Changing a nanobody's loops against an antibiotic biosynthesis monooxygenase

The target was a small protein from Alphaproteobacteria, annotated as an antibiotic biosynthesis monooxygenase. The sequence used here may represent one domain of it.

Target sequence: MYKFIITIDCEPGTRARILARAPEAQKATRSEPGCLEYDFYACTDNPDRLVFVEAWIDEAAHAFHMEQAHTKSFISYHEQFHERFSFETINVAGSGRDEEQDHDD

The binder was a nanobody, a single antibody domain with three binding loops, CDR1, CDR2 and CDR3. Residues are numbered sequentially along each chain, rather than by an antibody scheme.

Starting nanobody: QVQLQESGGGLVQAGGSLRLSCAASGRTHLIFTMGWFRQAPGKEREFVATVNRYTDRTVYADFVKGRFTLSRDNAKNMVYLQMNSLKPEDTAVYYCGASNISAREIRRSDMAYWGQGTQVTVSS

Predicted starting complex, target first:
């Protein structure tokens, strides 16, 4: 499993514009092979912070997602409103690695 | 996880041109932004230009203003810095950088990966 968190620090007053596009982005992305999670979260006490969480069956599924026209379009759209966009991977212990562990002992 | 390799540096006369190249390899899906910083002797590493790997959106430092052009090739793992109208003040080591961050003002600390650098020397 390949999971990460994306944080967007938006220009003041622009978070709602990004969130208005979220249903369309979720529909397109969740239809992709290997998409496990694609969810948006608004920070409750910082009106300019938006977080979304992505989980993919593997890195190849995410690489395919990054090449899709709808993905590039959405990134190009929200990039114009943010002070900062980042992503950080989450290590999920035991997930997708059980077959690589030595269980003989 | 990501390796960056610069090439194309060298010695050039003032007013001349050079083209720098940077190749990214490894887990390149972890990077969102690629670009160039430079460091002159005794100075801090400073921003030159960055490009978003997927939309081709570019950002340039003010001192560049029309002299340098950042581009990428069809493979999306290469970026190029075309440097025209070079001045002695452009003499520096040029570093390719890559980041998981896109920002209005990208900082040196935002870069997660660096190349080894390539020397550009502009003689007067």

The site on the target combined a helical stretch, including E59, M66, K72, I75 and E79, with a strand running from E83 to F87 and the loop residues E11 and H82. At the start, the nanobody's CDR1 reached across E59, M66 and the strand's phenylalanines, CDR2 lay against the helical surface around E79, and CDR3 ran along the strand. Every structure and binding outcome described here came from computation, not from experiment. Each candidate was built from the current lead, initially the starting nanobody, and compared with it.

The first candidate carried I101->Y in CDR3, and the modelled interaction became much weaker. The isoleucine had rested against the target's S86, between two binder residues whose backbones hydrogen-bonded to the target strand. With tyrosine, no reliable binding arrangement emerged. A large ring may be hard to accommodate where two backbones come so close, and the change was dropped.

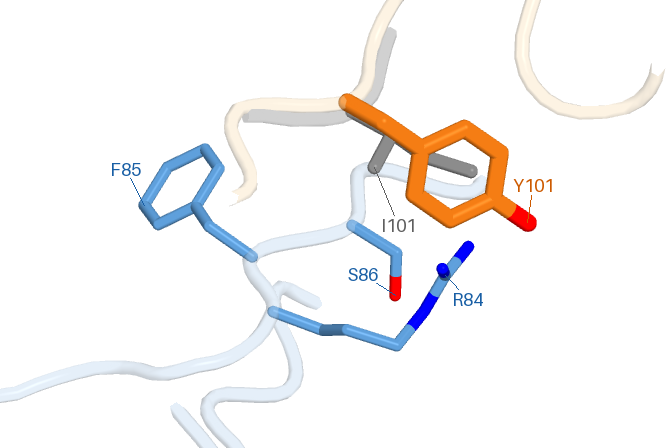
I101->Y, with the old side chain in gray, the new one in orange, and the target's R84, F85 and S86 in blue. In every panel, a dashed line is a polar contact in that particular model; a bond that most other predictions lack is treated as absent in the text.

N52->Y, in CDR2, strengthened the modelled interaction. The asparagine had touched the target's E79 and made a hydrogen bond to it. Tyrosine kept the contact without that bond, while the binder's T55 settled against E79 and its R104 gained a hydrogen bond to the backbone of the target's Q80. The benefit may therefore have come from a better seating of the surrounding loops. This candidate became the current lead.

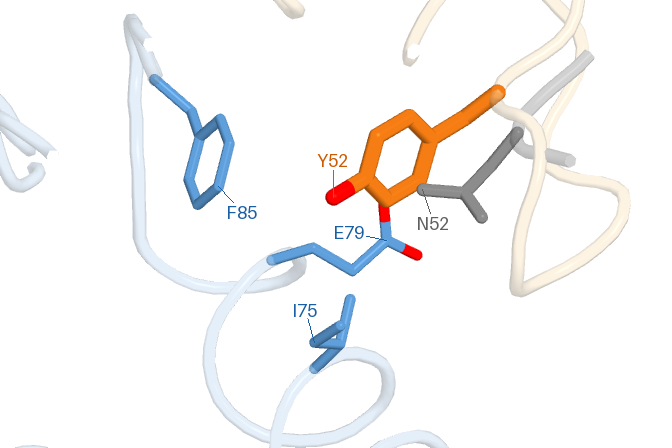
N52->Y beside the target's I75, E79 and F85.

With D56->G, also in CDR2, the modelled interaction stayed about the same. The aspartate had no consistent partner on the target, and glycine only grazed the target's E79. Elsewhere, the binder's H29 picked up the target's A63 and M66, and its Y54 met K72. Against that, the binder's F32 left the target's F87, and its R57 lost a salt bridge to E79. Gains and losses seem to have cancelled, and the lead kept its aspartate.

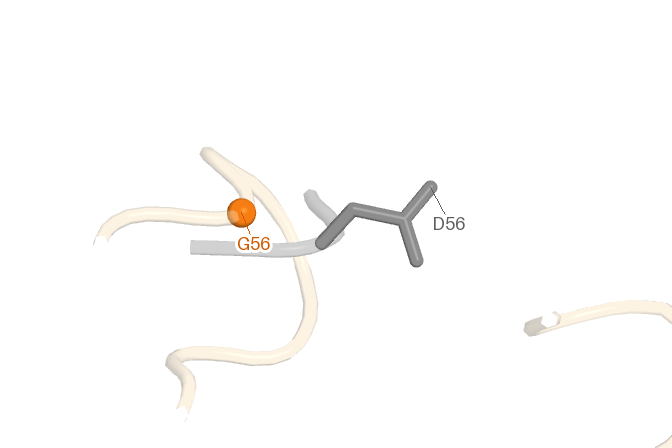
D56->G, with no target residue near enough to be drawn.

Next came I101->L, which gave a weaker modelled interaction. In the current lead, the isoleucine lay against both R84 and S86 of the target, whereas leucine reached only S86. The two side chains are the same size, but isoleucine branches closer to the backbone and favors an extended strand. That shape may suit this spot better than either leucine or tyrosine, and isoleucine stayed.

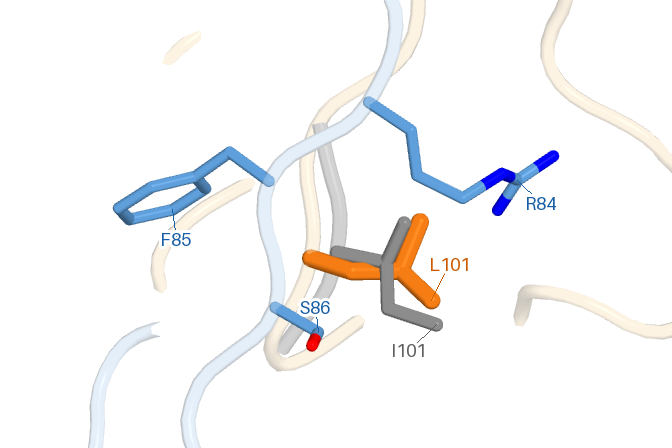
I101->L next to the target's R84, F85 and S86.

Y52->K and R107->Y were tried together, and the modelled interaction weakened sharply. The binder's Y52 had leaned on the target's E79, and its R107 had sat near the target's R84, a like charge. On paper, the changes offered a new salt bridge and removed a repulsion, yet the nanobody had no dependable placement on the target. The loss could not be assigned to either change, and both were discarded.

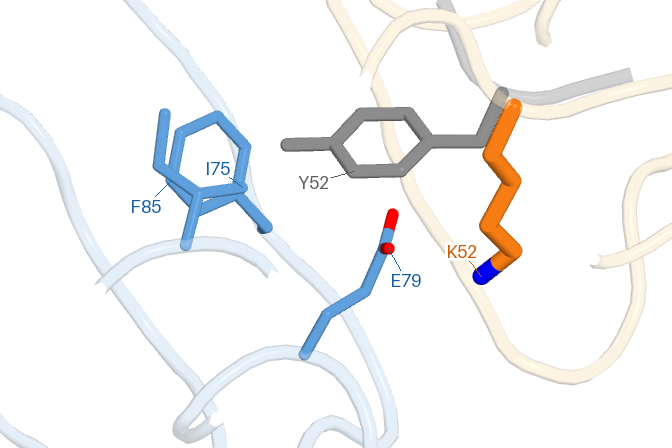
The Y52->K change, shown with the target's I75, E79 and F85.

A candidate combining F32->N in CDR1 with I101->L left the modelled interaction far weaker. The binder's F32 had nestled against the target's F85 and F87, and its I101 against R84 and S86. No trustworthy complex remained to inspect. Leucine alone had cost less, which suggests that putting a small polar amide against an aromatic patch added to the damage. Neither change was kept.

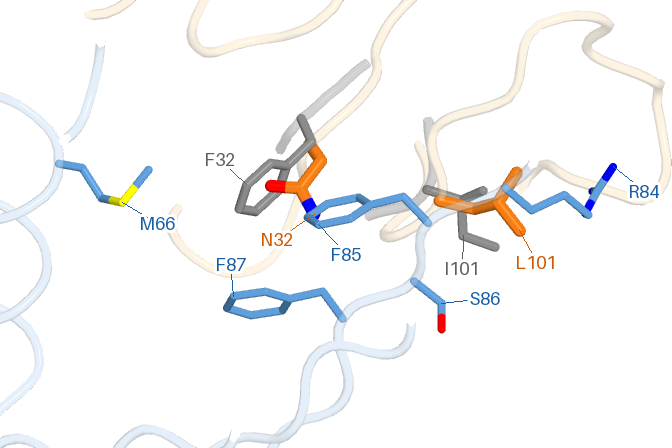
F32->N and I101->L among the target's M66, R84, F85, S86 and F87.

The modelled interaction also fell steeply with Y52->F plus A103->L. The binder's Y52 had contacted the target's E79, and its A103 had tucked against R84. This pair removed a hydroxyl from CDR2 and added bulk to CDR3, and the predicted placement became too uncertain to read. Either change could have been responsible, so it did not establish that the hydroxyl mattered. The lead was unchanged.

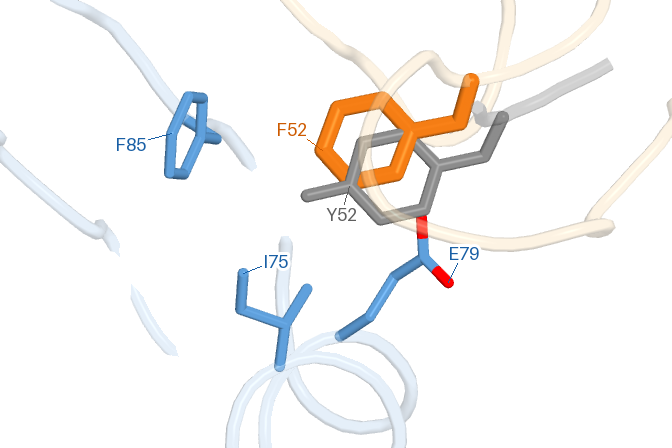
The Y52->F change near the target's I75, E79 and F85.

Y52->W with A103->M made the modelled interaction weaker. Tryptophan lay against the target's H82 instead of E79, while methionine kept alanine's contact with the target's R84. The binder's R57 traded its salt bridge to E79 for a hydrogen bond to the backbone of H82, and its H29 came away from the target's E59. The larger side chains could be accommodated, apparently at the price of other contacts, though their separate effects were unknown. Both were set aside.

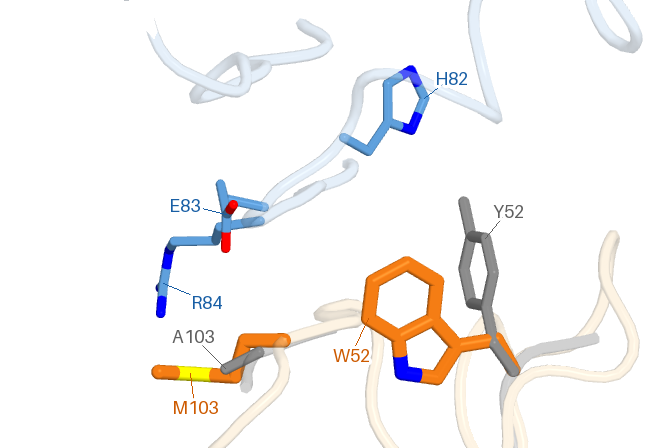
Y52->W and A103->M with the target's H82, E83 and R84, the old binder overlaid on the new pose.

For F32->W together with D110->P in CDR3, the result was a much weaker modelled interaction. The binder's F32 had touched the target's F85 and F87, and its D110 had formed a salt bridge with R84. The candidate yielded no convincing bound structure. Tryptophan might have crowded the aromatic patch, and proline both removed a charge and restricted the backbone, but the two effects could not be separated. The pair was dropped.

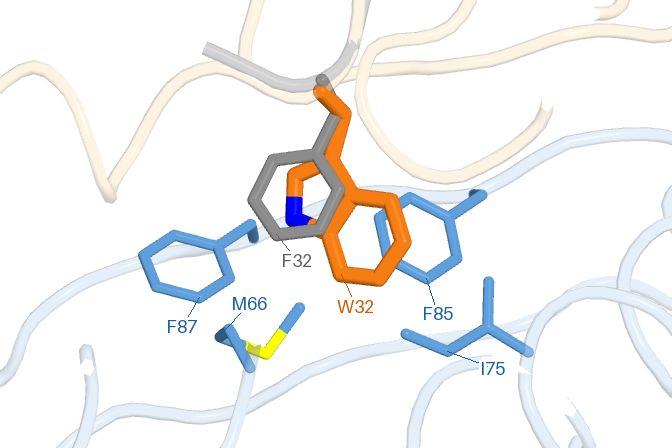
The F32->W change beside the target's M66, I75, F85 and F87.

T55->R in CDR2 weakened the modelled interaction. The threonine had hydrogen-bonded to the target's E79. Arginine lay along E79 and Q80 without forming a salt bridge, and the binder's R57 lost its own bridge to E79. A positive charge near an acid helps most when it can point at it, and here the long side chain seems only to have disturbed existing bonds. It was not carried forward.

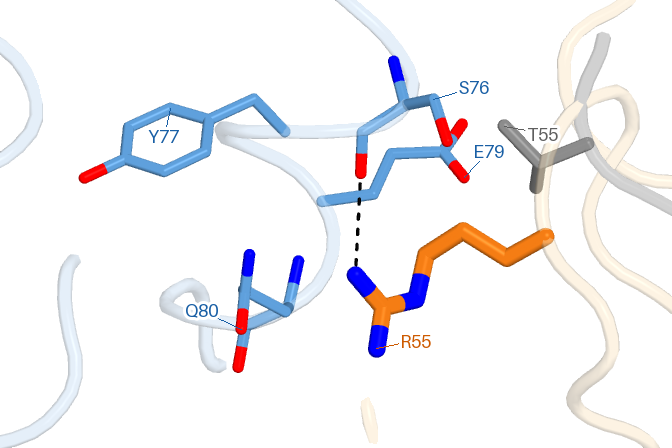
T55->R with the target's S76, Y77, E79 and Q80.

After R104->P in CDR3, the modelled interaction was weaker. The arginine had formed a salt bridge with the target's E11, a hydrogen bond to the backbone of Q80 and a backbone-to-backbone hydrogen bond with E83. Proline merely touched E83, and the binder's R57 lost its bridge to the target's E79 as well. Proline has neither a charge nor a backbone NH to donate, which plausibly explains the loss. The arginine was retained.

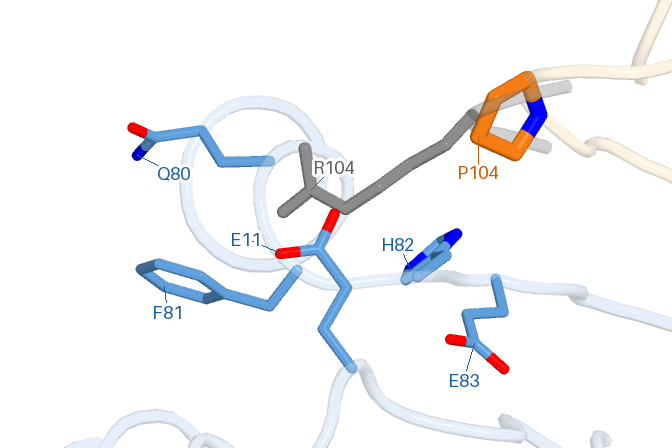
R104->P alongside the target's E11, Q80, F81, H82 and E83.

S102->R, in the same loop, brought a large drop in the modelled interaction. The serine had sat against the target's F85, the two backbones joined by hydrogen bonding. With arginine, the prediction settled on no credible arrangement. A long, charged side chain may have been difficult to place there without disturbing its surroundings, and the change was discarded.

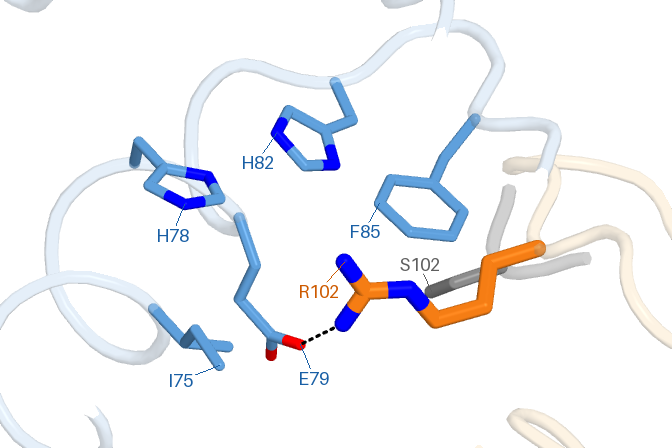
S102->R amid the target's I75, H78, E79, H82 and F85.

S102->T produced a weaker modelled interaction. Threonine preserved the backbone hydrogen bonding to the target's F85 but lost serine's close fit against that residue, and the binder's R57 no longer bridged to the target's E79. Even an extra methyl group seemed enough to unsettle the local fit, so serine remained.

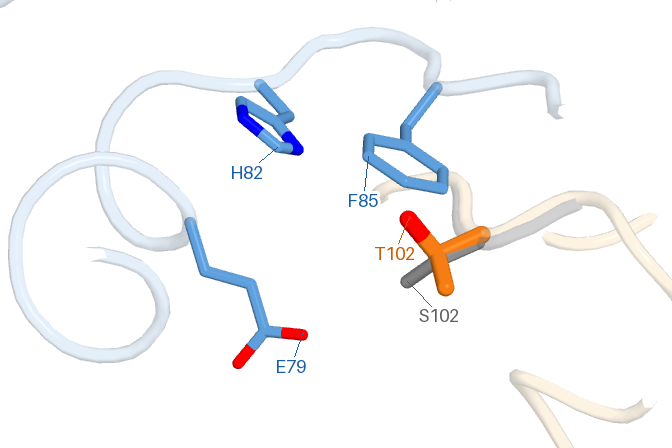
S102->T near the target's E79, H82 and F85.

Pairing F32->Y with A103->F made the modelled interaction much weaker. The original binder residues had met the target strand, F32 at F85 and F87, and A103 at R84. No well-defined complex was predicted after the changes. A hydroxyl in a greasy patch and a ring in place of a methyl were both possible causes, and neither change was adopted.

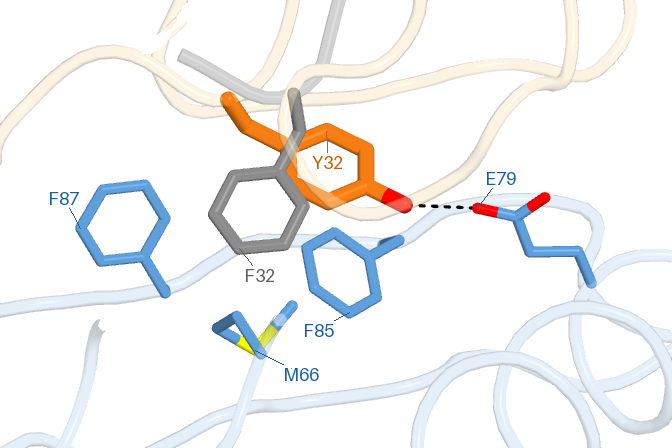
The F32->Y change with the target's M66, E79, F85 and F87.

On its own, A103->N greatly weakened the modelled interaction. Where alanine had fitted against the target's R84, asparagine only brushed E83 and R84. The binder's N100 lost its backbone pairing with the target's F87, and its R57 lost the salt bridge to E79. Size alone seems an incomplete explanation, since the candidate with methionine here had suffered less. Asparagine's polar amide may have sat poorly along the paired strands. Alanine stayed.

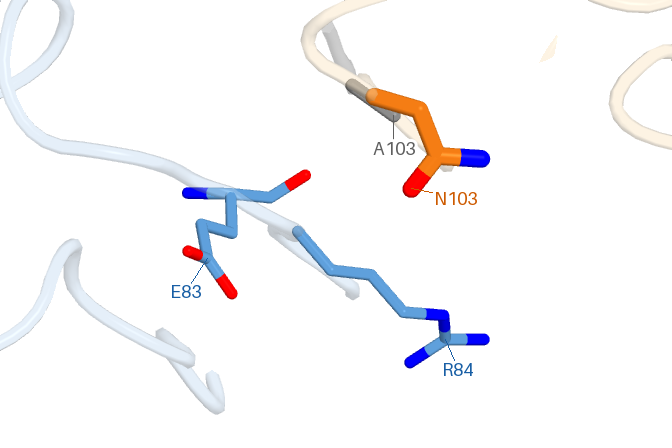
A103->N beside the target's E83 and R84.

When T55->G and D56->G were made together, the modelled interaction grew stronger. The threonine had hydrogen-bonded to the target's E79, and the aspartate had lacked a regular partner. Now the pose shifted, and both glycines bonded to E79 through their backbones. The binder's Y52 met the target's H82 and hydrogen-bonded to its backbone, and the binder's H29 reached A63. Meanwhile, the binder's Y54 left the target's M66, and its R57 let go of E79.

Glycine allows backbone shapes that other residues resist, which may have let the loop curl around the glutamate. D56->G alone had made little difference, but T55->G was never tested alone, so the gain belonged to the pair. Both entered the current lead.

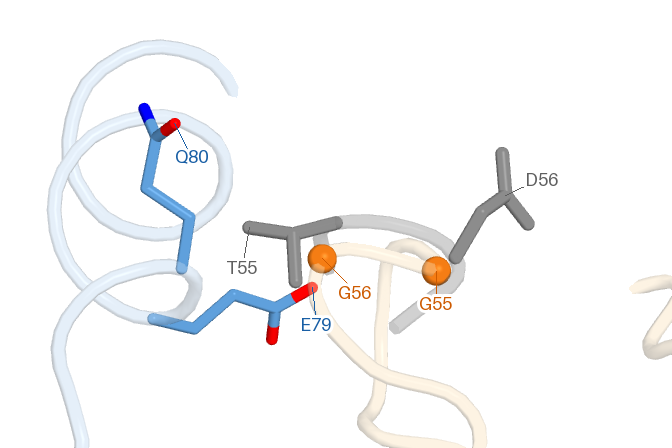
T55->G and D56->G with the target's E79 and Q80, the old binder overlaid on the new pose.

G55->S combined with S102->R gave a far weaker modelled interaction. Serine still hydrogen-bonded to the target's E79, replacing glycine's backbone bond. Arginine kept the backbone pairing with the target's F85 and added a salt bridge to E79. However, the pose moved, and the binder's Y52 and H29 lost the target's H82 and A63 respectively. New contacts from the binder's Y54 to the target's M66, and from its R104 to E11 and H82, evidently did not compensate. Arginine at 102 had been costly before and was a likely contributor, though serine's share was unknown. Both changes were dropped.

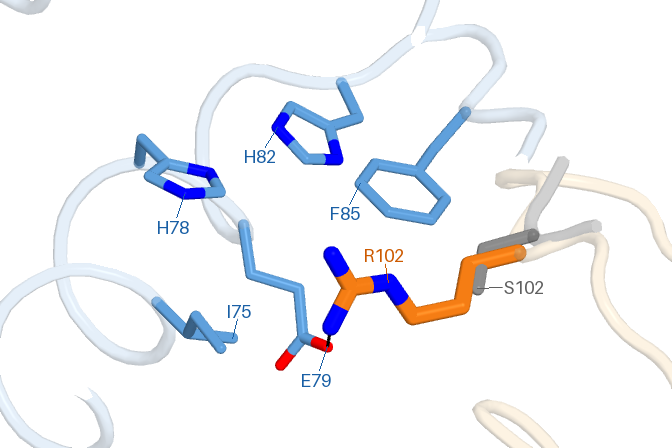
The S102->R change shown with the target's I75, H78, E79, H82 and F85.

With R27->K in CDR1, the modelled interaction became stronger. Lysine kept arginine's salt bridge to the target's E59 and also lay against that residue, while the binder's S102 lost its side-on contact with the target's F85. The shorter side chain may have fitted E59 more snugly, although these small differences did not fully explain the gain. The change was kept.

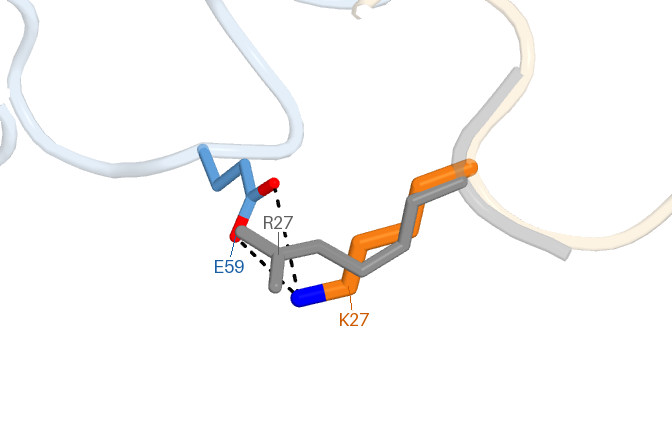
R27->K next to the target's E59.

That candidate was the best overall. It carried R27->K, N52->Y, T55->G and D56->G, with a confidently predicted interface and a modelled interaction far stronger than at the start.

Final nanobody: QVQLQESGGGLVQAGGSLRLSCAASGKTHLIFTMGWFRQAPGKEREFVATVYRYGGRTVYADFVKGRFTLSRDNAKNMVYLQMNSLKPEDTAVYYCGASNISAREIRRSDMAYWGQGTQVTVSS

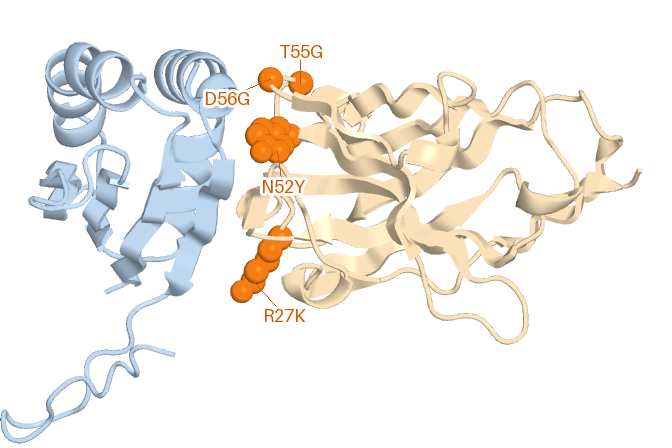
The whole final complex, with the target in pale blue, the binder in pale orange and side chains that differ from the start as orange spheres.

For this target, the predictions favored a CDR3 that paired closely with the strand from E83 to F87. In the binder, that meant N100 against the target's F87, the branched I101 over S86, and the small S102 and A103 at F85 and R84. The binder's R104 supplied a positive charge for the target's E11 and E83, along with a backbone bond, and its D110 a negative charge for R84. Every candidate that altered positions 101 to 104 had a weaker modelled interaction, so added bulk, different branching and proline looked best avoided there.

In CDR2, the predictions favored tyrosine at 52, against the target's E79 and H82, and glycines at 55 and 56, which let the backbone of residues 53 to 56 hydrogen-bond to E79. Candidates that placed new positive side chains near that glutamate all fared worse. In CDR1, they favored lysine at 27 for the target's E59 and phenylalanine at 32 for M66 and F85, although that phenylalanine was only ever replaced alongside another change.